# Shaping a minibinder against FAM136A

A methionine at the very start of the chain is the only loop residue in an otherwise helical site on our target, protein FAM136A from *Polarella glacialis*. All structures and binding changes here are computed, not measured.

Target sequence: MDDVQKFTKLVEDLQSRVQVQMLPSEKKMAQCALDCYNVPTDYNAVHRCVEGCQNQMQQVAKRVSGEFESLQGSVQACQQSVIKRLEPKFENARSDPEAQKALTVEFENGARRCIKDAEPLLGEMEARVKNILR

Starting binder, 63 residues: DPKRIFRIQFLLGQLQAELILSGKLPKGEIEEIFDKAMEKFKEDEDEEEVMEEFEKIIEKYQK

Modelled complex:
Amino acid sequence: MDDVQKFTKLVEDLQSRVQVQMLPSEKKMAQCALDCYNVPTDYNAVHRCVEGCQNQMQQVAKRVSGEFESLQGSVQACQQSVIKRLEPKFENARSDPEAQKALTVEFENGARRCIKDAEPLLGEMEARVKNILR
Amino acid sequence: DPKRIFRIQFLLGQLQAELILSGKLPKGEIEEIFDKAMEKFKEDEDEEEVMEEFEKIIEKYQK
């Protein structure tokens, strides 16, 4: 659990930095929308202009959230492969409480390894996010 | 919420392993239970509800 708590904190910190880095893009979206009202001669034209501004921001946000979704998917897949590797041992353990205990520890160690292997990916992820927000 | 998803994923994985060790359900059904729990968390973000539902399944099959 300490490794999971550490990783969770690292992801929280990255999310907080990304939220701050999003603010210039949010400001651009707000100014884009505000500018739509400078020539308010047609309600539908203004509304379409505002939607265009919002859509641009939505695409940026989707790319950023996609990075976090990809990270989650990678860790999940790694964790599931640990379970798959342990499956042959589970049948031998069903009548043996000590073997069950050992396999629980083995799963936890494998799942922690998945987390530790994901830590160095956070720097590359942050770099990709900064490029998205450039 | 990326901060809670990794915790719930780890905890559900521990419960999944426990359920497999019970030997009372087919592997495909257990995998489906895990997948549904993860999908429910992604939709509702209610960690306590998802954990309670999974733990009730384990209690049912440990008797």
């Amino acid at each position: 659990m300490d490794d999971v708590q550490k990783f969770t904190k690292l992801v929280e910190d990255l999310q907080s930095r990304v939220q701050v880095q999003m603010l210039p893009s949010e400001k651009k979206m707000a100014q884009c929308a505000l500018d739509c009202y400078n020539v308010p001669t047609d309600y539908n034209a203004v509304h379409r202009c505002v939607e265009g501004c919002q859509n641009q921001m939505q695409q940026v946000a989707k790319r950023v959230s996609g990075e976090f979704e990809s990270l989650q998917g990678s860790v999940q897949a790694c964790q599931q492969s640990v379970i798959k590797r342990l499956e042959p041992k589970f049948e031998n353990a069903r009548s043996d409480p000590e073997a069950q205990k050992a396999l629980t520890v083995e799963f936890e160690n494998g799942a922690r390894r998945c987390i530790k292997d994901a830590e160095p990916l956070l720097g590359e992820m942050e770099a990709r996010v900064k490029n998205i927000l450039r | 919420d990326p901060k809670r998803i990794f915790r719930i994923q780890f905890l559900l994985g521990q419960l999944q392993a426990e359920l497999i060790l019970s030997g009372k359900l087919p592997k495909g059904e257990i995998e489906e239970i895990f997948d549904k729990a993860m999908e429910k968390f992604k939709e509702d973000e209610d960690e306590e509800e998802v954990m309670e539902e999974f733990e009730k399944i384990i209690e049912k099959y440990q008797k």

Mutations always belong to the binder. Each candidate is built from and compared with the baseline, the best design so far.

## 1. F34T

F34, on binder helix 2, rests against target Q76 and Q80. Is F34T a favourable change for binding?

No, it is predicted to be highly unfavourable. No reliable complex emerges, perhaps because threonine is too short to cover those glutamines.

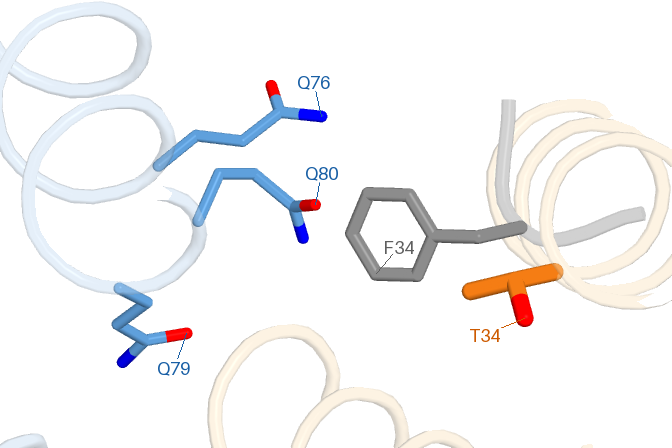
F34T near target Q76, Q79 and Q80, with the old side chain gray, the new one orange and target residues blue. Here and below, any dashes link polar atoms that lie close in one sampled model; some don't hold up in repeat predictions, and the text doesn't count them.

## 2. Q9Y

On helix 1, Q9 touches target V75 and Q76, hydrogen-bonds to Q72 and shares a backbone hydrogen bond with Q79. Does Q9Y strengthen the binder's hold?

No, predicted binding gets much weaker. The pose becomes uncertain, suggesting that a bulky ring cannot fit this polar network.

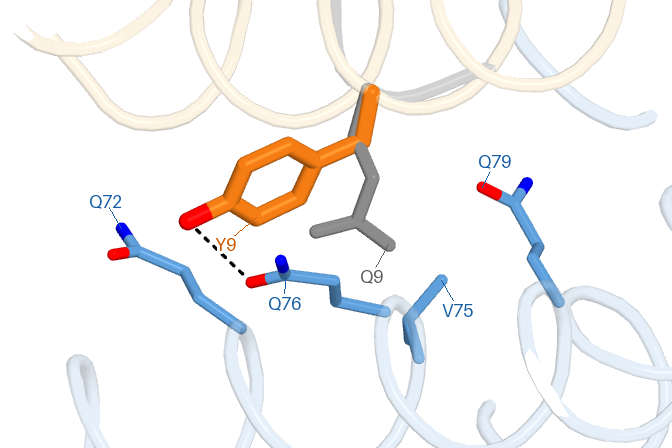
Q9Y beside target Q72, V75, Q76 and Q79.

## 3. F6L+F10A+L21F

Along helix 1, F6 meets target F7, V11, L71, Q72 and V75; F10 meets V4, A111 and R112; L21 meets F90 and Q100. How would binding shift with F6L+F10A+L21F?

It would probably weaken sharply. No dependable pose remains. Losing both rings may be responsible, but no mutation is isolated.

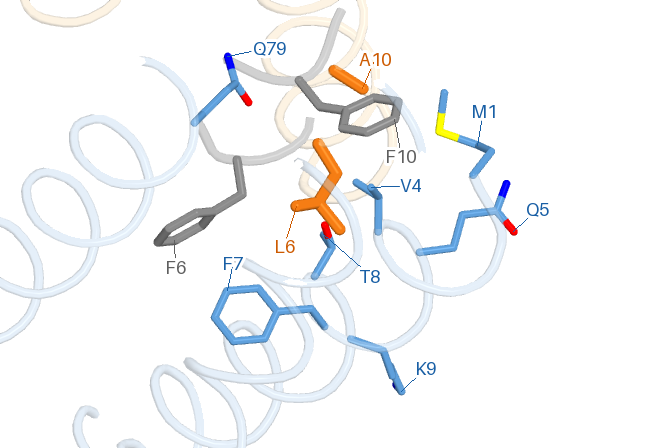
F6L and F10A laid onto the earlier pose, near target M1, V4, F7 and T8.

## 4. F10H

F10 lies against target V4, A111 and R112. Would you call F10H favourable?

No, the prediction is unfavourable. Histidine keeps V4 and A111 and hydrogen-bonds to target E108, but loses R112. Its smaller, polar ring probably covers this patch less well.

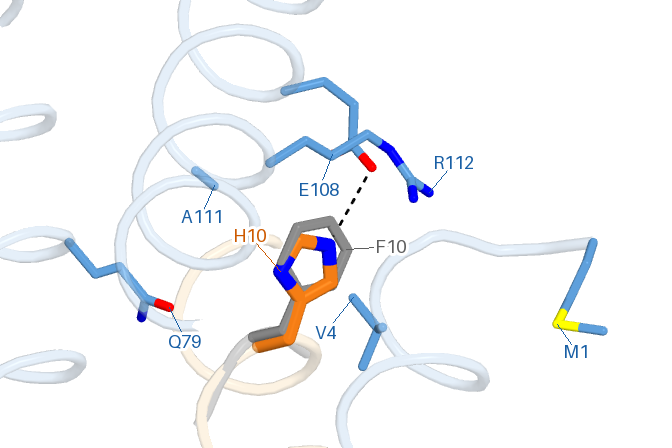
F10H among target V4, E108, A111 and R112.

## 5. F6Q

F6 nestles among target F7, V11, L71, Q72 and V75. Does F6Q tighten binding?

No, modelled binding gets far weaker. The binder has no trustworthy placement, plausibly because a flexible amide poorly fills a largely hydrophobic pocket.

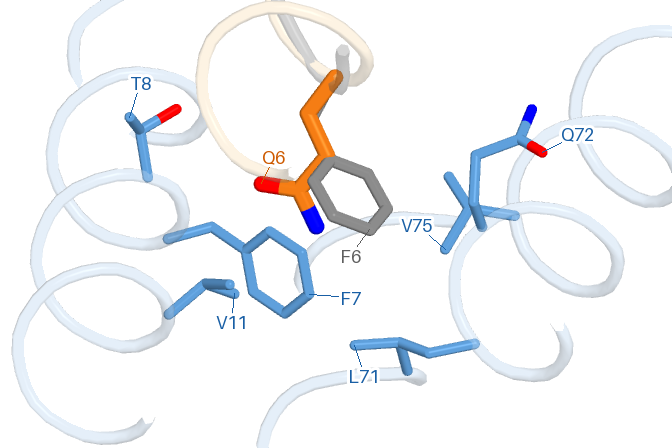
F6Q laid onto the earlier pose, near target F7, V11, L71 and V75.

## 6. F10L

F10 presents its ring to target V4, A111 and R112. How would binding respond to F10L?

It would likely weaken greatly. No convincing complex forms. Since histidine fares less badly, a flat ring seems to matter beyond hydrophobicity alone.

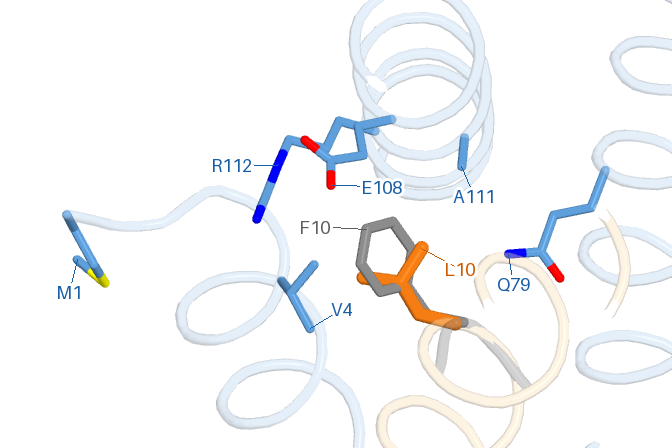
F10L near target V4, A111 and R112.

## 7. F6Y

F6 touches target Q72 as well as hydrophobic F7, V11, L71 and V75. Is F6Y a favourable change?

Yes, it is predicted to be highly favourable and becomes the baseline. Tyrosine retains F7, Q72 and V75 and hydrogen-bonds to the Q72 backbone. Its hydroxyl probably anchors the ring.

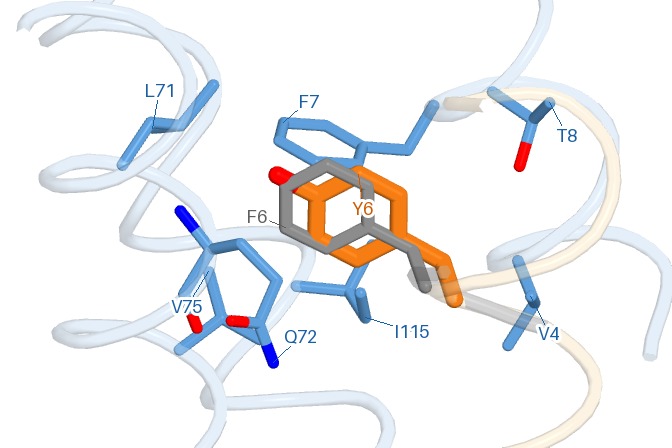
F6Y among target F7, L71, Q72 and V75.

## 8. Q9E+F10W+E31N

Q9 engages target Q72, Q76 and Q79; F10 contacts M1, V4, E108, A111 and R112; E31, on helix 2, forms a salt bridge with K84. Does Q9E+F10W+E31N strengthen the hold?

No, computed binding gets much weaker. E9 preserves its contacts, W10 loses M1, and N31 gives up the bridge, only grazing target E87. The lost bridge, added charge or larger ring could each contribute.

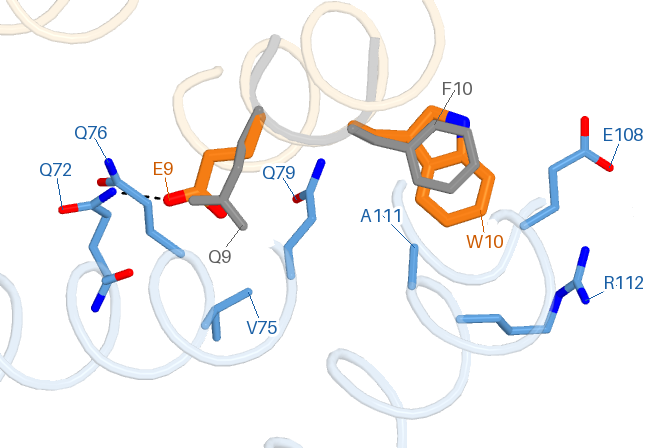
Q9E and F10W near target Q72, Q76, Q79, E108 and R112.

## 9. P2I+L21P+S22K

P2, in the binder's opening loop, touches target V11, E12 and Q15. L21 meets F90 and Q100, with a backbone hydrogen bond to R94, which S22 brushes. How would binding shift with P2I+L21P+S22K?

It would probably weaken sharply. I2 and P21 keep their partners and K22 has none. Elsewhere, Q9 loses its bond to target Q79, and F10 loses E108 and R112. Proline may distort helix 1, though its effect is not isolated.

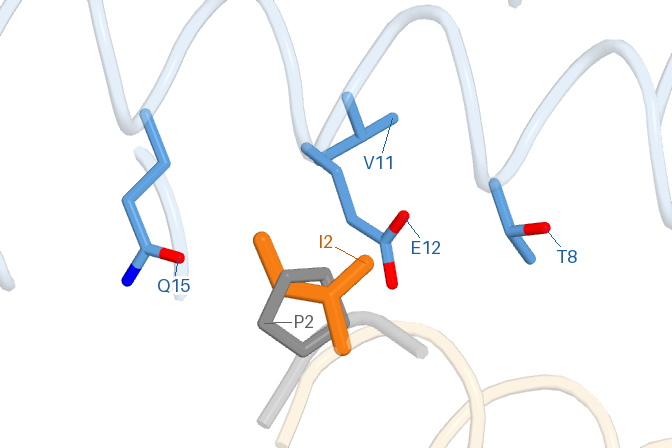
P2I beside target V11, E12 and Q15.

## 10. Q14K

Q14, on helix 1, leans on target F107 and hydrogen-bonds to E108. Is Q14K favourable for binding?

It is predicted to be neutral, so Q14 stays. Lysine keeps F107 and forms a salt bridge with E108, apparently trading one polar interaction for a comparable one.

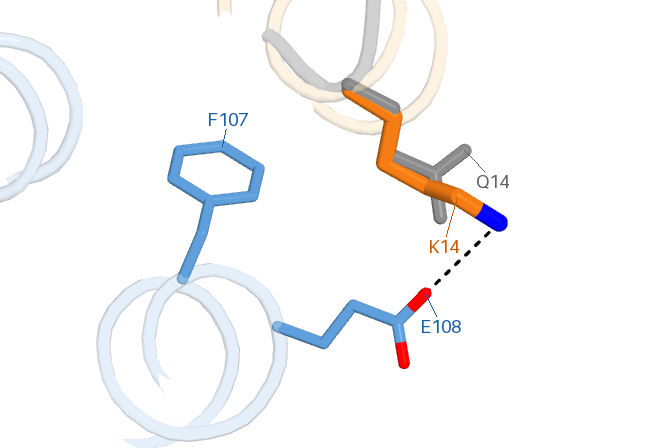
Q14K beside target F107 and E108.

## 11. K42E

K42, on helix 2, hydrogen-bonds to target Q72. Does K42E strengthen the binder's grip?

No, predicted binding gets weaker. Glutamate only skims Q72 and Q76, while F10 loses target R112 and L21 its bond to R94. Lysine's reach and donor group probably help seat the binder.

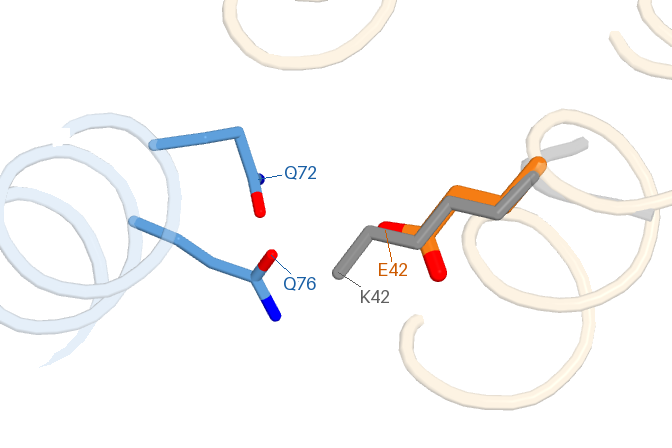
K42E near target Q72 and Q76.

## 12. S22T

S22, on helix 1, just brushes target R94. How would binding change with S22T?

It would probably strengthen, making this the baseline. Threonine has the same faint contact, so the contacts do not explain the gain.

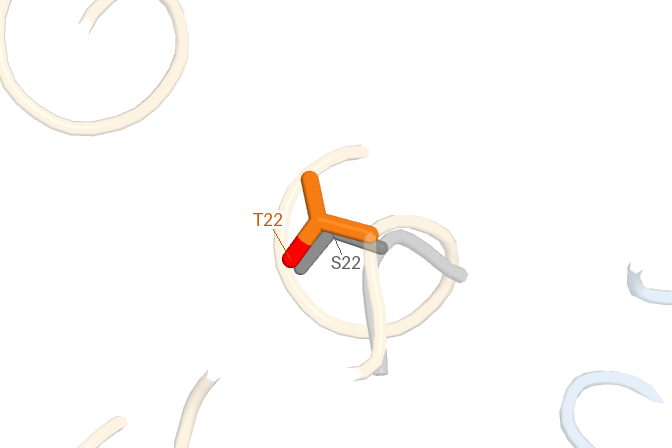
S22T, with no target residue close enough to draw.

## 13. I5Y+R7E+A17V

On helix 1, I5 touches target Q72, R7 grazes M1 and V4, and A17 meets F90. Would you judge I5Y+R7E+A17V favourable?

Yes, it is predicted to be favourable, and all three carry forward. Y5 keeps Q72, E7 settles against target M1, V4 and Q5, and V17 against I83 and F107. Binder Y6 regains V11 and L71, while D1 replaces Q9 in hydrogen-bonding to Q72. Fuller packing may explain the gain, but credit cannot be divided.

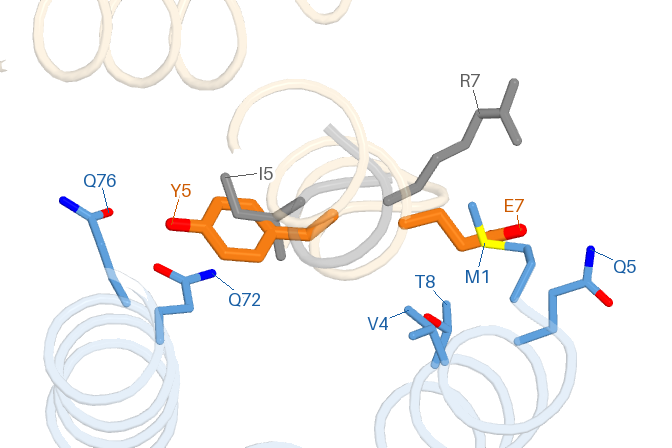
R7E and I5Y near target M1, V4, Q5 and Q72.

## 14. I20K

I20, on helix 1, rests on target F90 and shares a backbone hydrogen bond with R94. Does I20K strengthen binding?

No, modelled binding gets weaker. Lysine keeps both and adds I83 and a salt bridge with E87, but D1 loses its bond to target Q72 and F34 loses Q80. A branched hydrophobic residue probably seats better here.

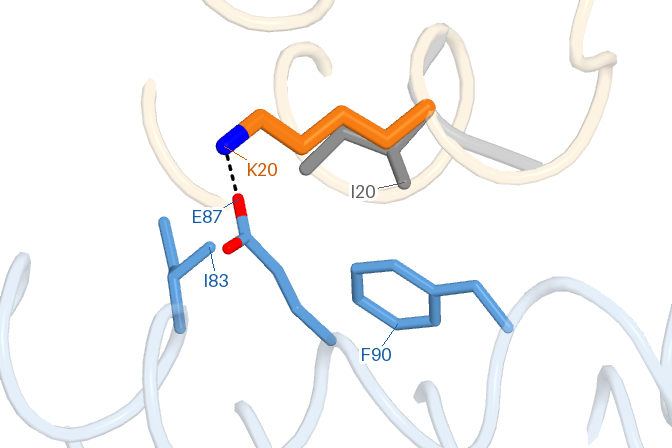
I20K among target I83, E87 and F90.

## 15. G13N+I20K+E43A

G13, on helix 1, scarcely reaches target Q79, I83 and F107. I20 meets F90 and R94, while E43, on helix 2, has no lasting partner. How would binding shift with G13N+I20K+E43A?

It would likely weaken greatly. N13 hydrogen-bonds to target Q76, Q79 and Q80, and A43 stays out of contact. K20 bridges to E87, but it and binder K27 approach target K84. Repulsion may add to the cost of I20K.

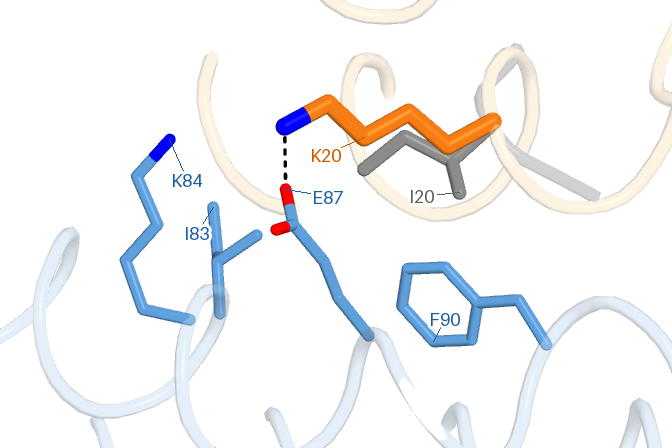
I20K near target I83, K84, E87 and F90.

## 16. P2I+G13N+I30G

P2 now grazes target Q72, G13 skims Q79, I83 and F107, and I30, on helix 2, has no lasting target contact. Is P2I+G13N+I30G favourable?

No, it is predicted to be highly unfavourable. N13 again bonds to the glutamines, while I2 and G30 have no steady partners. Glycine may destabilize the binder's own helix.

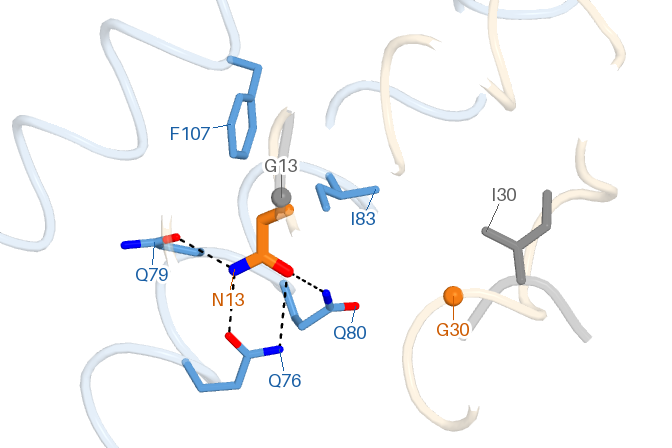
G13N and I30G, with target Q76, Q79, Q80, I83 and F107.

## 17. P2I+G13N+M51I

P2 and G13 touch the target only faintly, and M51, on helix 3, has no lasting contact. Does P2I+G13N+M51I strengthen the hold?

No, predicted binding stays roughly level, and the baseline stands. I2 brushes target E12 and I51 remains clear. N13's bonds to Q76, Q79 and Q80 may be offset by lost ones, from D1 to Q72 and Q9 to Q79. The comparison points to I30G as the previous candidate's likely liability.

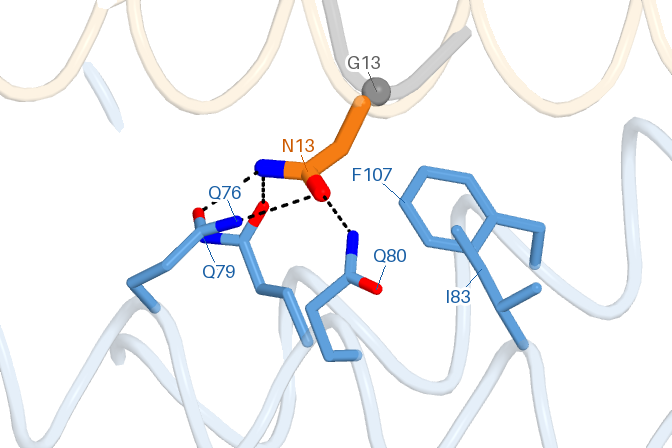
G13N beside target Q76, Q79, Q80 and F107.

## 18. Y6W

Y6 contacts target F7, V11, L71, Q72, V75 and I115, and hydrogen-bonds to the Q72 backbone. How would binding shift with Y6W?

It would probably weaken. Tryptophan gains T8 but loses I115 and the hydrogen bond, suggesting that extra bulk cannot replace the hydroxyl.

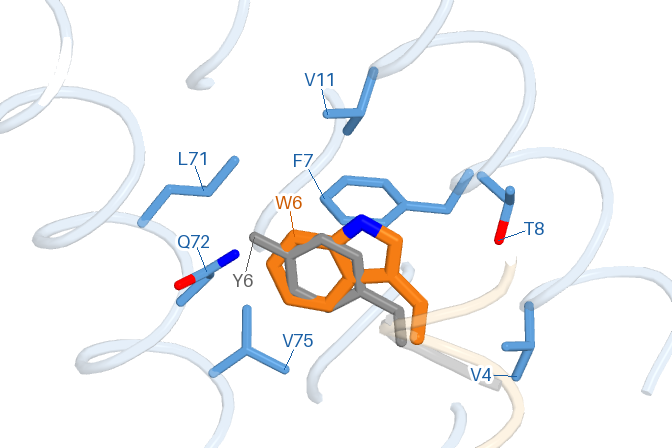
Y6W among target F7, T8, V11, L71, Q72 and V75.

## What this target wants

The best design is candidate 13, carrying I5Y+F6Y+R7E+A17V+S22T. It has a confidently modelled interface and is predicted to bind far better than the start.

Final sequence: DPKRYYEIQFLLGQLQVELILTGKLPKGEIEEIFDKAMEKFKEDEDEEEVMEEFEKIIEKYQK

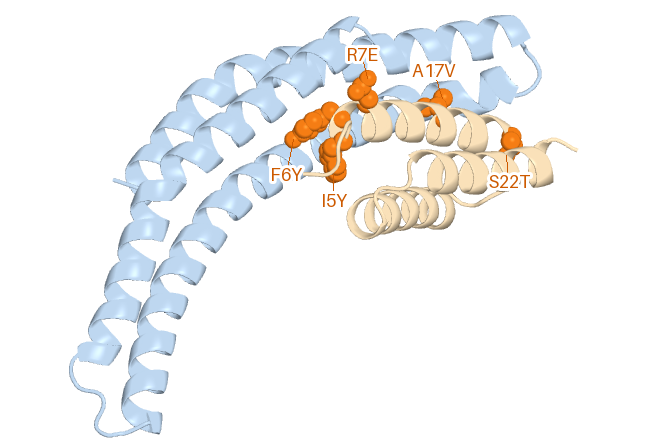
The final complex, target pale blue and binder pale orange, with changed side chains as orange spheres.

The predictions favor an interface carried by binder helix 1. Position 6 suits tyrosine, filling the pocket by target F7 and V75 while bonding to the Q72 backbone. Position 10 suits phenylalanine against target V4, A111 and R112. Glutamine works at 9, glutamine or lysine at 14, and isoleucine at 20, beside target F90. Helix 2 contributes F34 over target Q76 and Q80, and lysine is preferred to glutamate at 42. Binder T22 helps for unclear reasons, while Y5, E7 and V17 are supported only together.

The predictions argue against removing the rings at 6, 10 or 34, tryptophan at 6, tyrosine at 9 and lysine at 20. Less certainly, they disfavor proline or glycine introduced into helices. An added salt bridge or hydrogen bond is no assurance of better predicted binding.